The target is an archaeal helix-turn-helix (HTH) domain-containing protein: MIDFACKRFDLNEVIKCGLNLTKSDYKILQYLVFESKDVISSEEISKKLKIDVSTAQRSLKKLRDQGLVHRSQINLSPGGYVYVYSAKNRNELKKMILEIVNNWSKKVEDELNSWSKK

The starting binder is a nanobody, numbered sequentially along its chain: QVQLVESGGGLVQAGGSLRLSCAASGRTLSRSVMGWFRQAPGKEREFVAVVLRSGLYTDYAHSVKGRFTISRDNAKNTVYLQMNSLKPEDTAVYYCAVYLVDDDGPPYEYWGQGTQVTVSS

Predicted complex (target, then binder):
Amino acid sequence: MIDFACKRFDLNEVIKCGLNLTKSDYKILQYLVFESKDVISSEEISKKLKIDVSTAQRSLKKLRDQGLVHRSQINLSPGGYVYVYSAKNRNELKKMILEIVNNWSKKVEDELNSWSKK
Amino acid sequence: QVQLVESGGGLVQAGGSLRLSCAASGRTLSRSVMGWFRQAPGKEREFVAVVLRSGLYTDYAHSVKGRFTISRDNAKNTVYLQMNSLKPEDTAVYYCAVYLVDDDGPPYEYWGQGTQVTVSS
């Protein structure tokens, strides 16, 4: 197997770079996908992973915006609520990662094909 | 379906304590949020306390904070409400609630039948 960009293959780095994730973003994603079977609040994530709550909230928003994490709202009467988070289905995550790799492959192919222009 | 059975209510003097229990049965509760609400005569049902499955996140209505403690035993699918320093204003029917979180929609809500708590002055 040929190393890419003079680097050994590392799936974790492919995911982080492909989804533009910080170390904290990826730590939270890994926890939600592999460790947690429950829905969990940003406060619980902060306590379990020892990440500042505001950092956890920013990471969760980013992961939601990218379609990796689902947020549910539990309404508390009167006028209160709690947000709880869970990872999207593992098959959906697999599809997203494979799509990133396939898009890279297509971009390389397009560049190589430009070498044949007259 | 989820069935909820509350217990532990009764008559108590002001300053006393009670512990409410709510046992849940039926569906798996792995993606659940559990809580307590109450309704005094002639008033709307109001939030009392909520706990997430880990037990590390809880929240309380301002009126009960410091006096009431919610906890959860996941092995028994049971939520508890420890009520200390009870006041006549705490007199109400107390309802257990379970919210099951679905991937695709708003949470499903399940409610118990309620247990009466009466605090005499």

The site spans the target's strand residues from His70 to Ser86, a loop around Asp38 and Val39, and the helical Glu43 and Glu44. The binder's CDR1 meets the loop, CDR2 reaches both loop and helix, and CDR3 and the framework lie against the strands. All structures and binding effects here, however plausible, are computed rather than measured.

The first trial puts tyrosine in place of the binder's Val101, and the predicted association is strongly disfavored relative to the starting design. Valine in CDR3 packs against the target's Val39, whereas with tyrosine no reliable pose emerges. The ring may be too large for this spot.

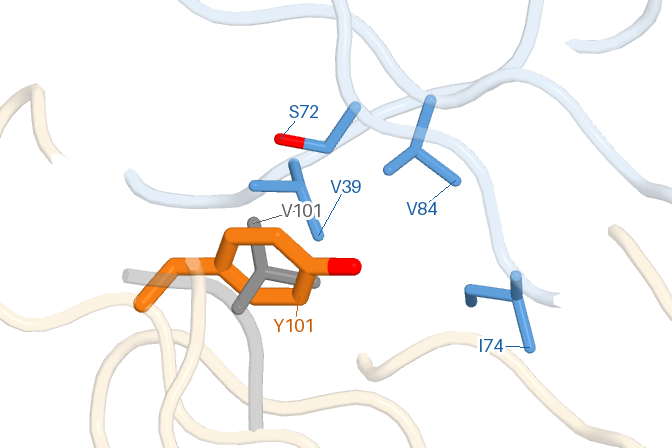
Tyrosine in place of Val101, with the old side chain gray, the new one orange, and target Val39, Ser72, Ile74 and Val84 blue. In every panel, a dashed line is a polar contact in that particular model; the description keeps to bonds found in a majority of the models.

For valine in place of Pro107, the takeaway is that predicted binding improves. Both residues rest on the target's Ile74, but the binder's Gly105 now makes a backbone hydrogen bond to target Ser72. Removing proline's ring may let CDR3 settle against the strand while keeping a nonpolar contact. Val107 enters the working design.

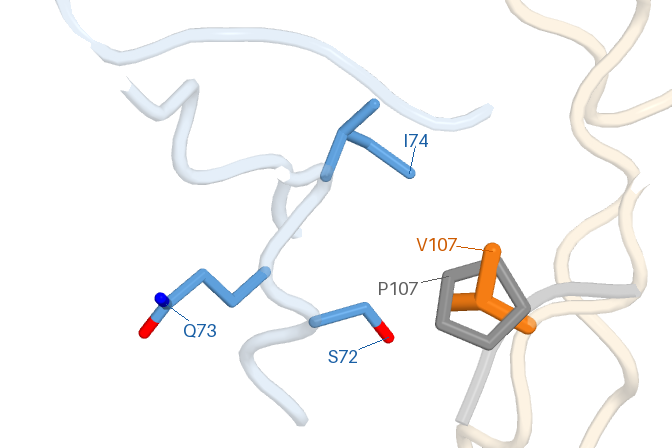
Valine in place of Pro107, beside target Ser72, Gln73 and Ile74.

Following arginine in place of Ser30, phenylalanine in place of Leu52 and arginine in place of Leu56, the binder is expected to bind more weakly. Position 30 stays peripheral, and Phe52 trades the target's Glu44 for Val82. Leu56 had packed on target Lys48 and made a backbone hydrogen bond to Lys47; Arg56 instead brings positive charge near Lys48. Binder Tyr57 also loses target Ser41, and Val107 loses Ile74. Repulsion is plausible, but no edit is isolated.

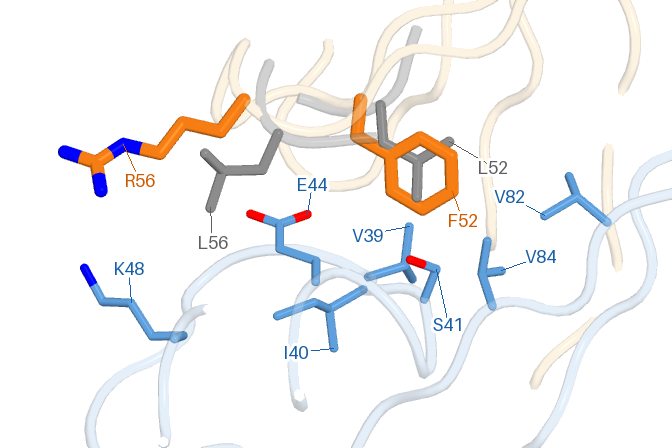
Phenylalanine in place of Leu52 and arginine in place of Leu56, with target Ser41, Glu44, Lys48, Val82 and Val84.

With glycine in place of Asp104, the modelled association is on par with the working design. Either residue only grazes the target's His70, and new packing between binder Leu56 and target Glu44 brings no evident benefit. The working design is unchanged.

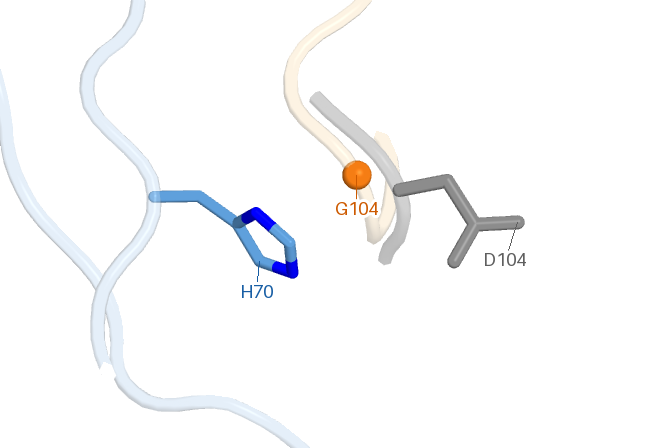
Glycine in place of Asp104, near target His70.

For valine in place of Ser54, predicted binding holds steady. This CDR2 position exchanges a hydrogen bond to the target's Glu44 for packing on Asp38 and Ile40, and the two may roughly cancel. Serine stays.

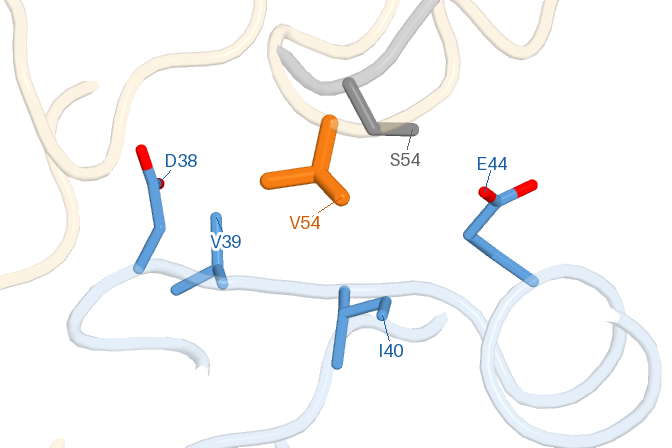
Valine in place of Ser54, with target Asp38, Ile40 and Glu44.

Following proline in place of Arg53, tryptophan in place of Tyr99 and arginine in place of Leu100, the binder is predicted to bind more strongly. Pro53 gives up a salt bridge to the target's Asp38 but packs on both Asp38 and Val39. Trp99 offers target Ile74 a broader ring, while position 100 has no lasting contact either way. Binder Arg31 loses its contacts with Asp38 and Val39, and Leu52 leaves target Ile40. Better nonpolar packing may outweigh these losses, though credit cannot be divided. All three edits carry forward.

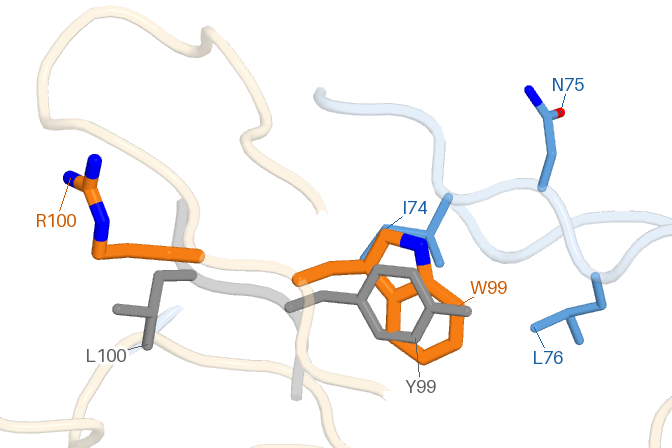
Tryptophan in place of Tyr99 and arginine in place of Leu100, with target Ile74, Asn75 and Leu76.

With alanine in place of Trp99, the computed association is strongly disfavored. The binder no longer finds a dependable pose. Tyrosine and tryptophan both cover the target's Ile74, and a lone methyl group probably cannot.

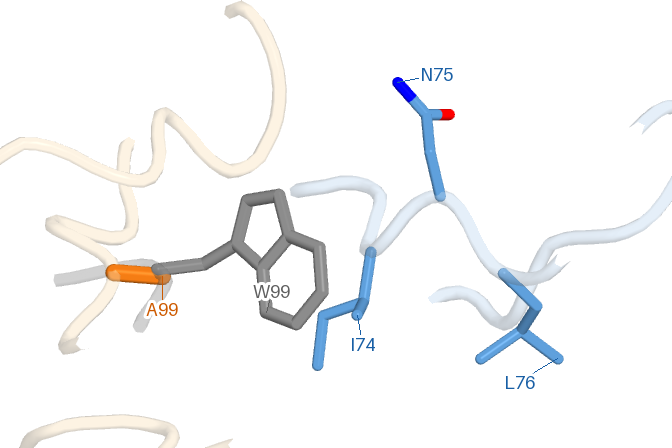
Alanine in place of Trp99, facing target Ile74, Asn75 and Leu76.

For asparagine in place of Ser30, expected binding holds steady. Both small polar residues merely brush the target's Asp38 from CDR1, so little seems to be at stake. Ser30 remains.

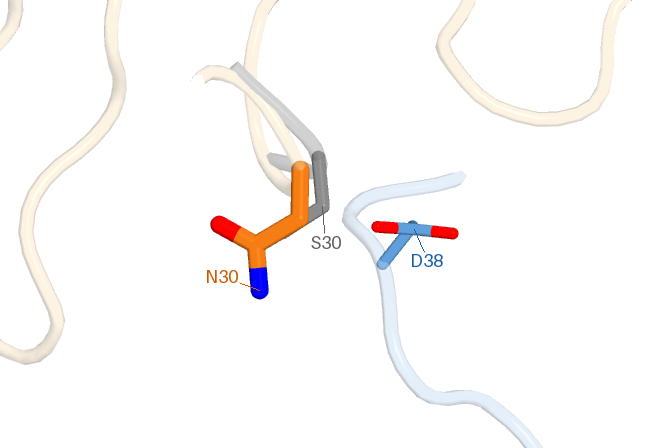
Asparagine in place of Ser30, near target Asp38.

Following tyrosine in place of Ser30, threonine in place of Asp103 and glutamine in place of Asp104, the binder is predicted to bind about as strongly as before. Tyr30 skims the target's Lys37 and Asp38. The two CDR3 positions go from faint contacts around target His70 to packing on Lys88. Binder Val101 gains target Val84, but the Gly105 hydrogen bond to Ser72 disappears. Gains and losses may balance, and none of the edits is kept.

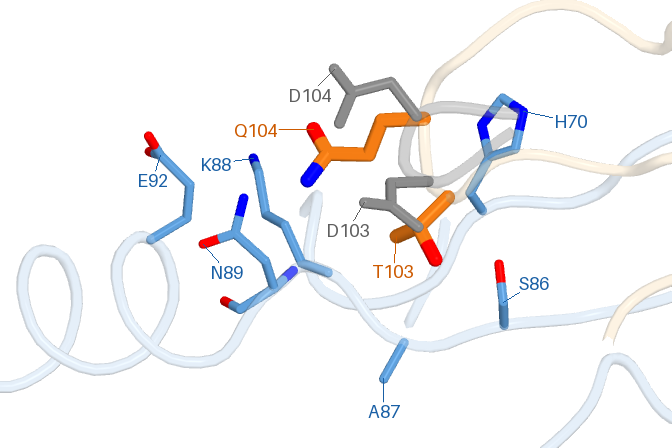
Threonine in place of Asp103 and glutamine in place of Asp104, with target His70, Ser86 and Lys88.

With tyrosine in place of Val33, methionine in place of Tyr57 and tyrosine in place of Trp99, the predicted association falls far behind the working design. Val33 and Trp99 had packed on the target's Ile74, and Tyr57 on Glu43 and Glu44; now no convincing pose forms. Since Tyr99 supported a pose earlier, crowding at 33 or losing the ring at 57 are likelier causes, though neither is tested alone.

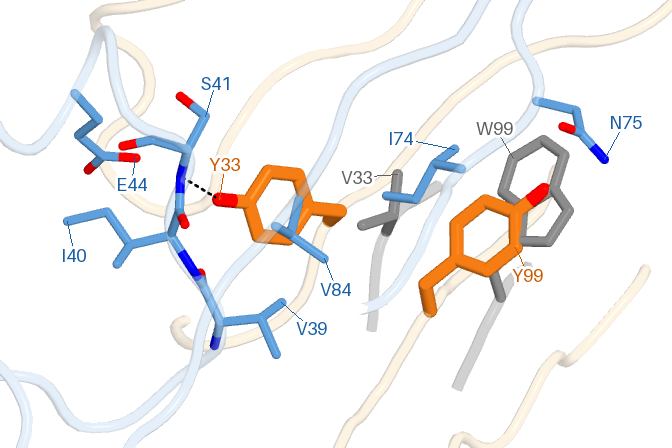
Tyrosine in place of Val33 and of Trp99, with target Val39, Ser41, Ile74 and Val84.

For isoleucine in place of Pro53, predicted binding deteriorates. Isoleucine keeps the target's Asp38 but loses Val39, even as binder Arg31 regains contact with both. Like the original arginine, it fails to pack on Val39, suggesting that proline's compact, rigid ring suits this loop better.

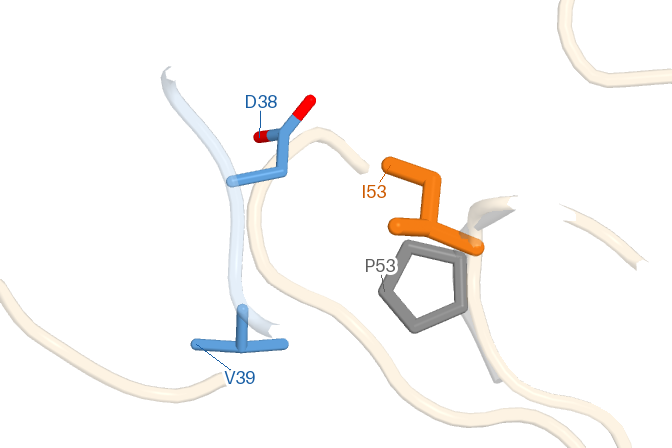
Isoleucine in place of Pro53, beside target Asp38 and Val39.

Following phenylalanine in place of Tyr57, the binder is expected to bind as strongly as before. Either ring lies against the target's Glu43 and Glu44, so the hydroxyl appears dispensable. The working design keeps tyrosine.

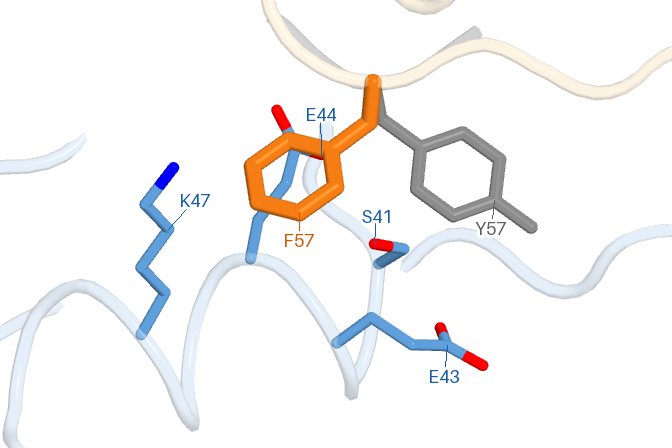
Phenylalanine in place of Tyr57, with target Ser41, Glu43, Glu44 and Lys47.

With phenylalanine in place of Leu52, threonine in place of Tyr57 and aspartate in place of Gly105, the modelled association is strongly disfavored. Phe52 again leaves the target's Glu44, picking up Ile40 and Val82. Thr57 replaces ring packing on Glu43 and Glu44 with a hydrogen bond to Glu44. Asp105 loses the backbone bond to target Ser72 and only brushes that residue and His70. Any of these changes could contribute.

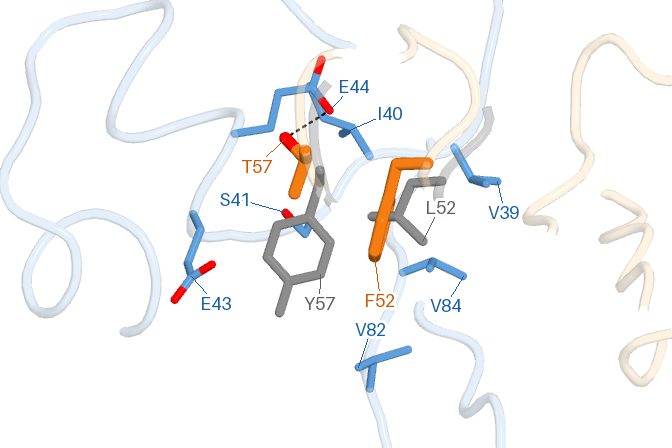
Phenylalanine in place of Leu52 and threonine in place of Tyr57, with target Ile40, Glu43, Glu44, Val82 and Val84.

For threonine in place of Asp104, computed binding holds steady. Contact with the target's His70 remains marginal, although binder Arg31 recovers a backbone hydrogen bond to target Asp38. As with glycine, the side chain seems to matter little, and aspartate stays.

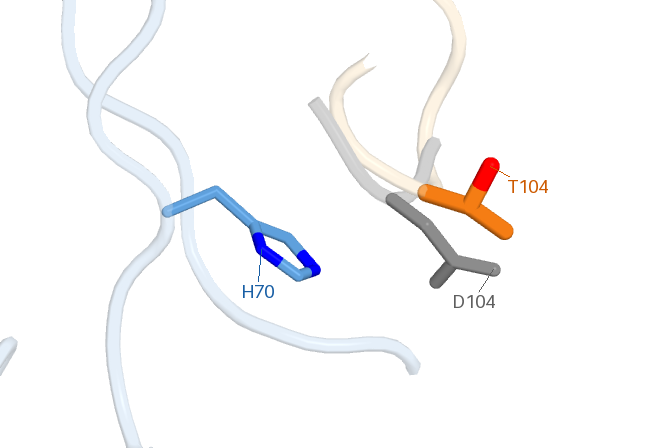
Threonine in place of Asp104, near target His70.

Following leucine in place of Tyr57, alanine in place of Val101 and glutamate in place of Asp103, the binder is predicted to bind far more weakly. No credible pose remains. Asp103 was peripheral, so the likelier causes are losing the ring against the target's Glu43 and Glu44, shrinking the side chain against Val39, or both.

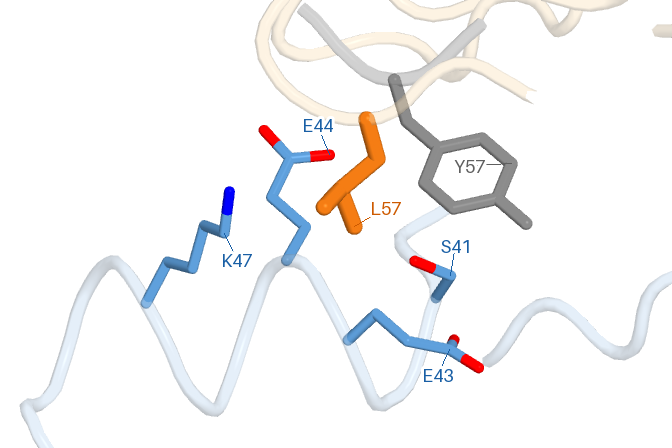
Leucine in place of Tyr57, with target Ser41, Glu43, Glu44 and Lys47.

With arginine in place of Glu109, the predicted association is favored over the working design. Glutamate had no persistent target contact, and arginine just reaches the target's Asn75, while binder Tyr57 gains packing on target Val82. The charge reversal may act indirectly, but these contacts do not clearly explain the gain. Arg109 is kept.

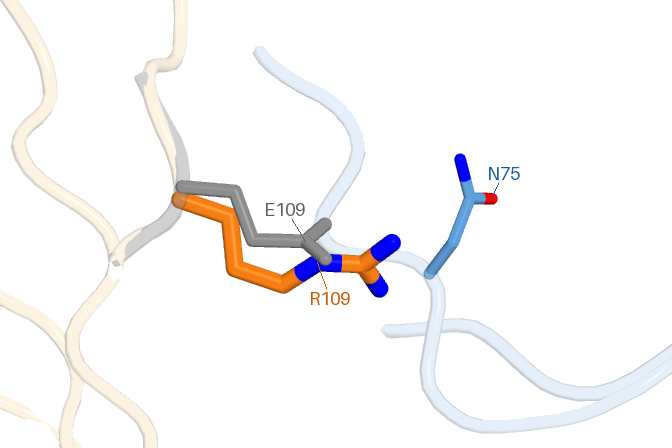
Arginine in place of Glu109, near target Asn75.

The best design overall carries Pro53, Trp99, Arg100, Val107 and Arg109. It is predicted to bind far better than the start, with moderate confidence in the modelled interface. Its sequence is: QVQLVESGGGLVQAGGSLRLSCAASGRTLSRSVMGWFRQAPGKEREFVAVVLPSGLYTDYAHSVKGRFTISRDNAKNTVYLQMNSLKPEDTAVYYCAVWRVDDDGPVYRYWGQGTQVTVSS

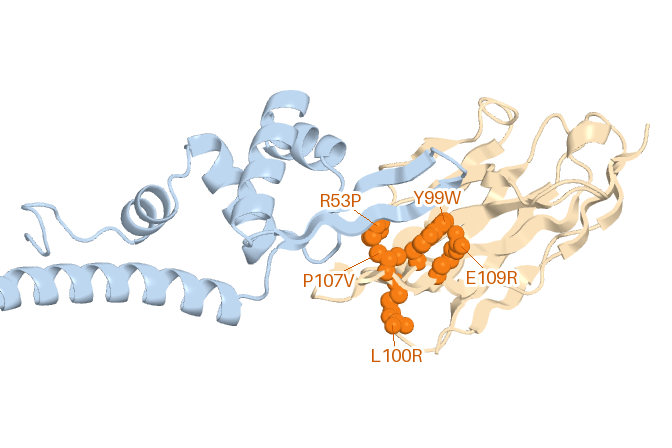
The final complex, with the target pale blue, the binder pale orange and the side chains that differ from the start as orange spheres.

For this target, the predictions favor nonpolar cover over Ile74 and Leu76. The binder's Val33, Trp99 and Val107 meet Ile74, while Trp99 and the framework's Phe37, Phe47 and Val50 meet Leu76. Position 99 appears to need a large aromatic side chain. The target's Val39 suits compact partners, namely proline at 53 and valine at 101. Against Glu43 and Glu44, position 57 does well with tyrosine or phenylalanine, with Leu52 packing nearby on target Ser41 and Val84. Arginine is favored over glutamate at 109, while positions 30 and 104 and the hydrogen bond from Ser54 leave room for change.

The predictions argue against alanine at 99, tyrosine at 101 and isoleucine at 53. More tentatively, because these edits came only in combinations, they discourage extra bulk at 33 or 52, a non-aromatic residue at 57, and positive charge at 56 beside the target's Lys48.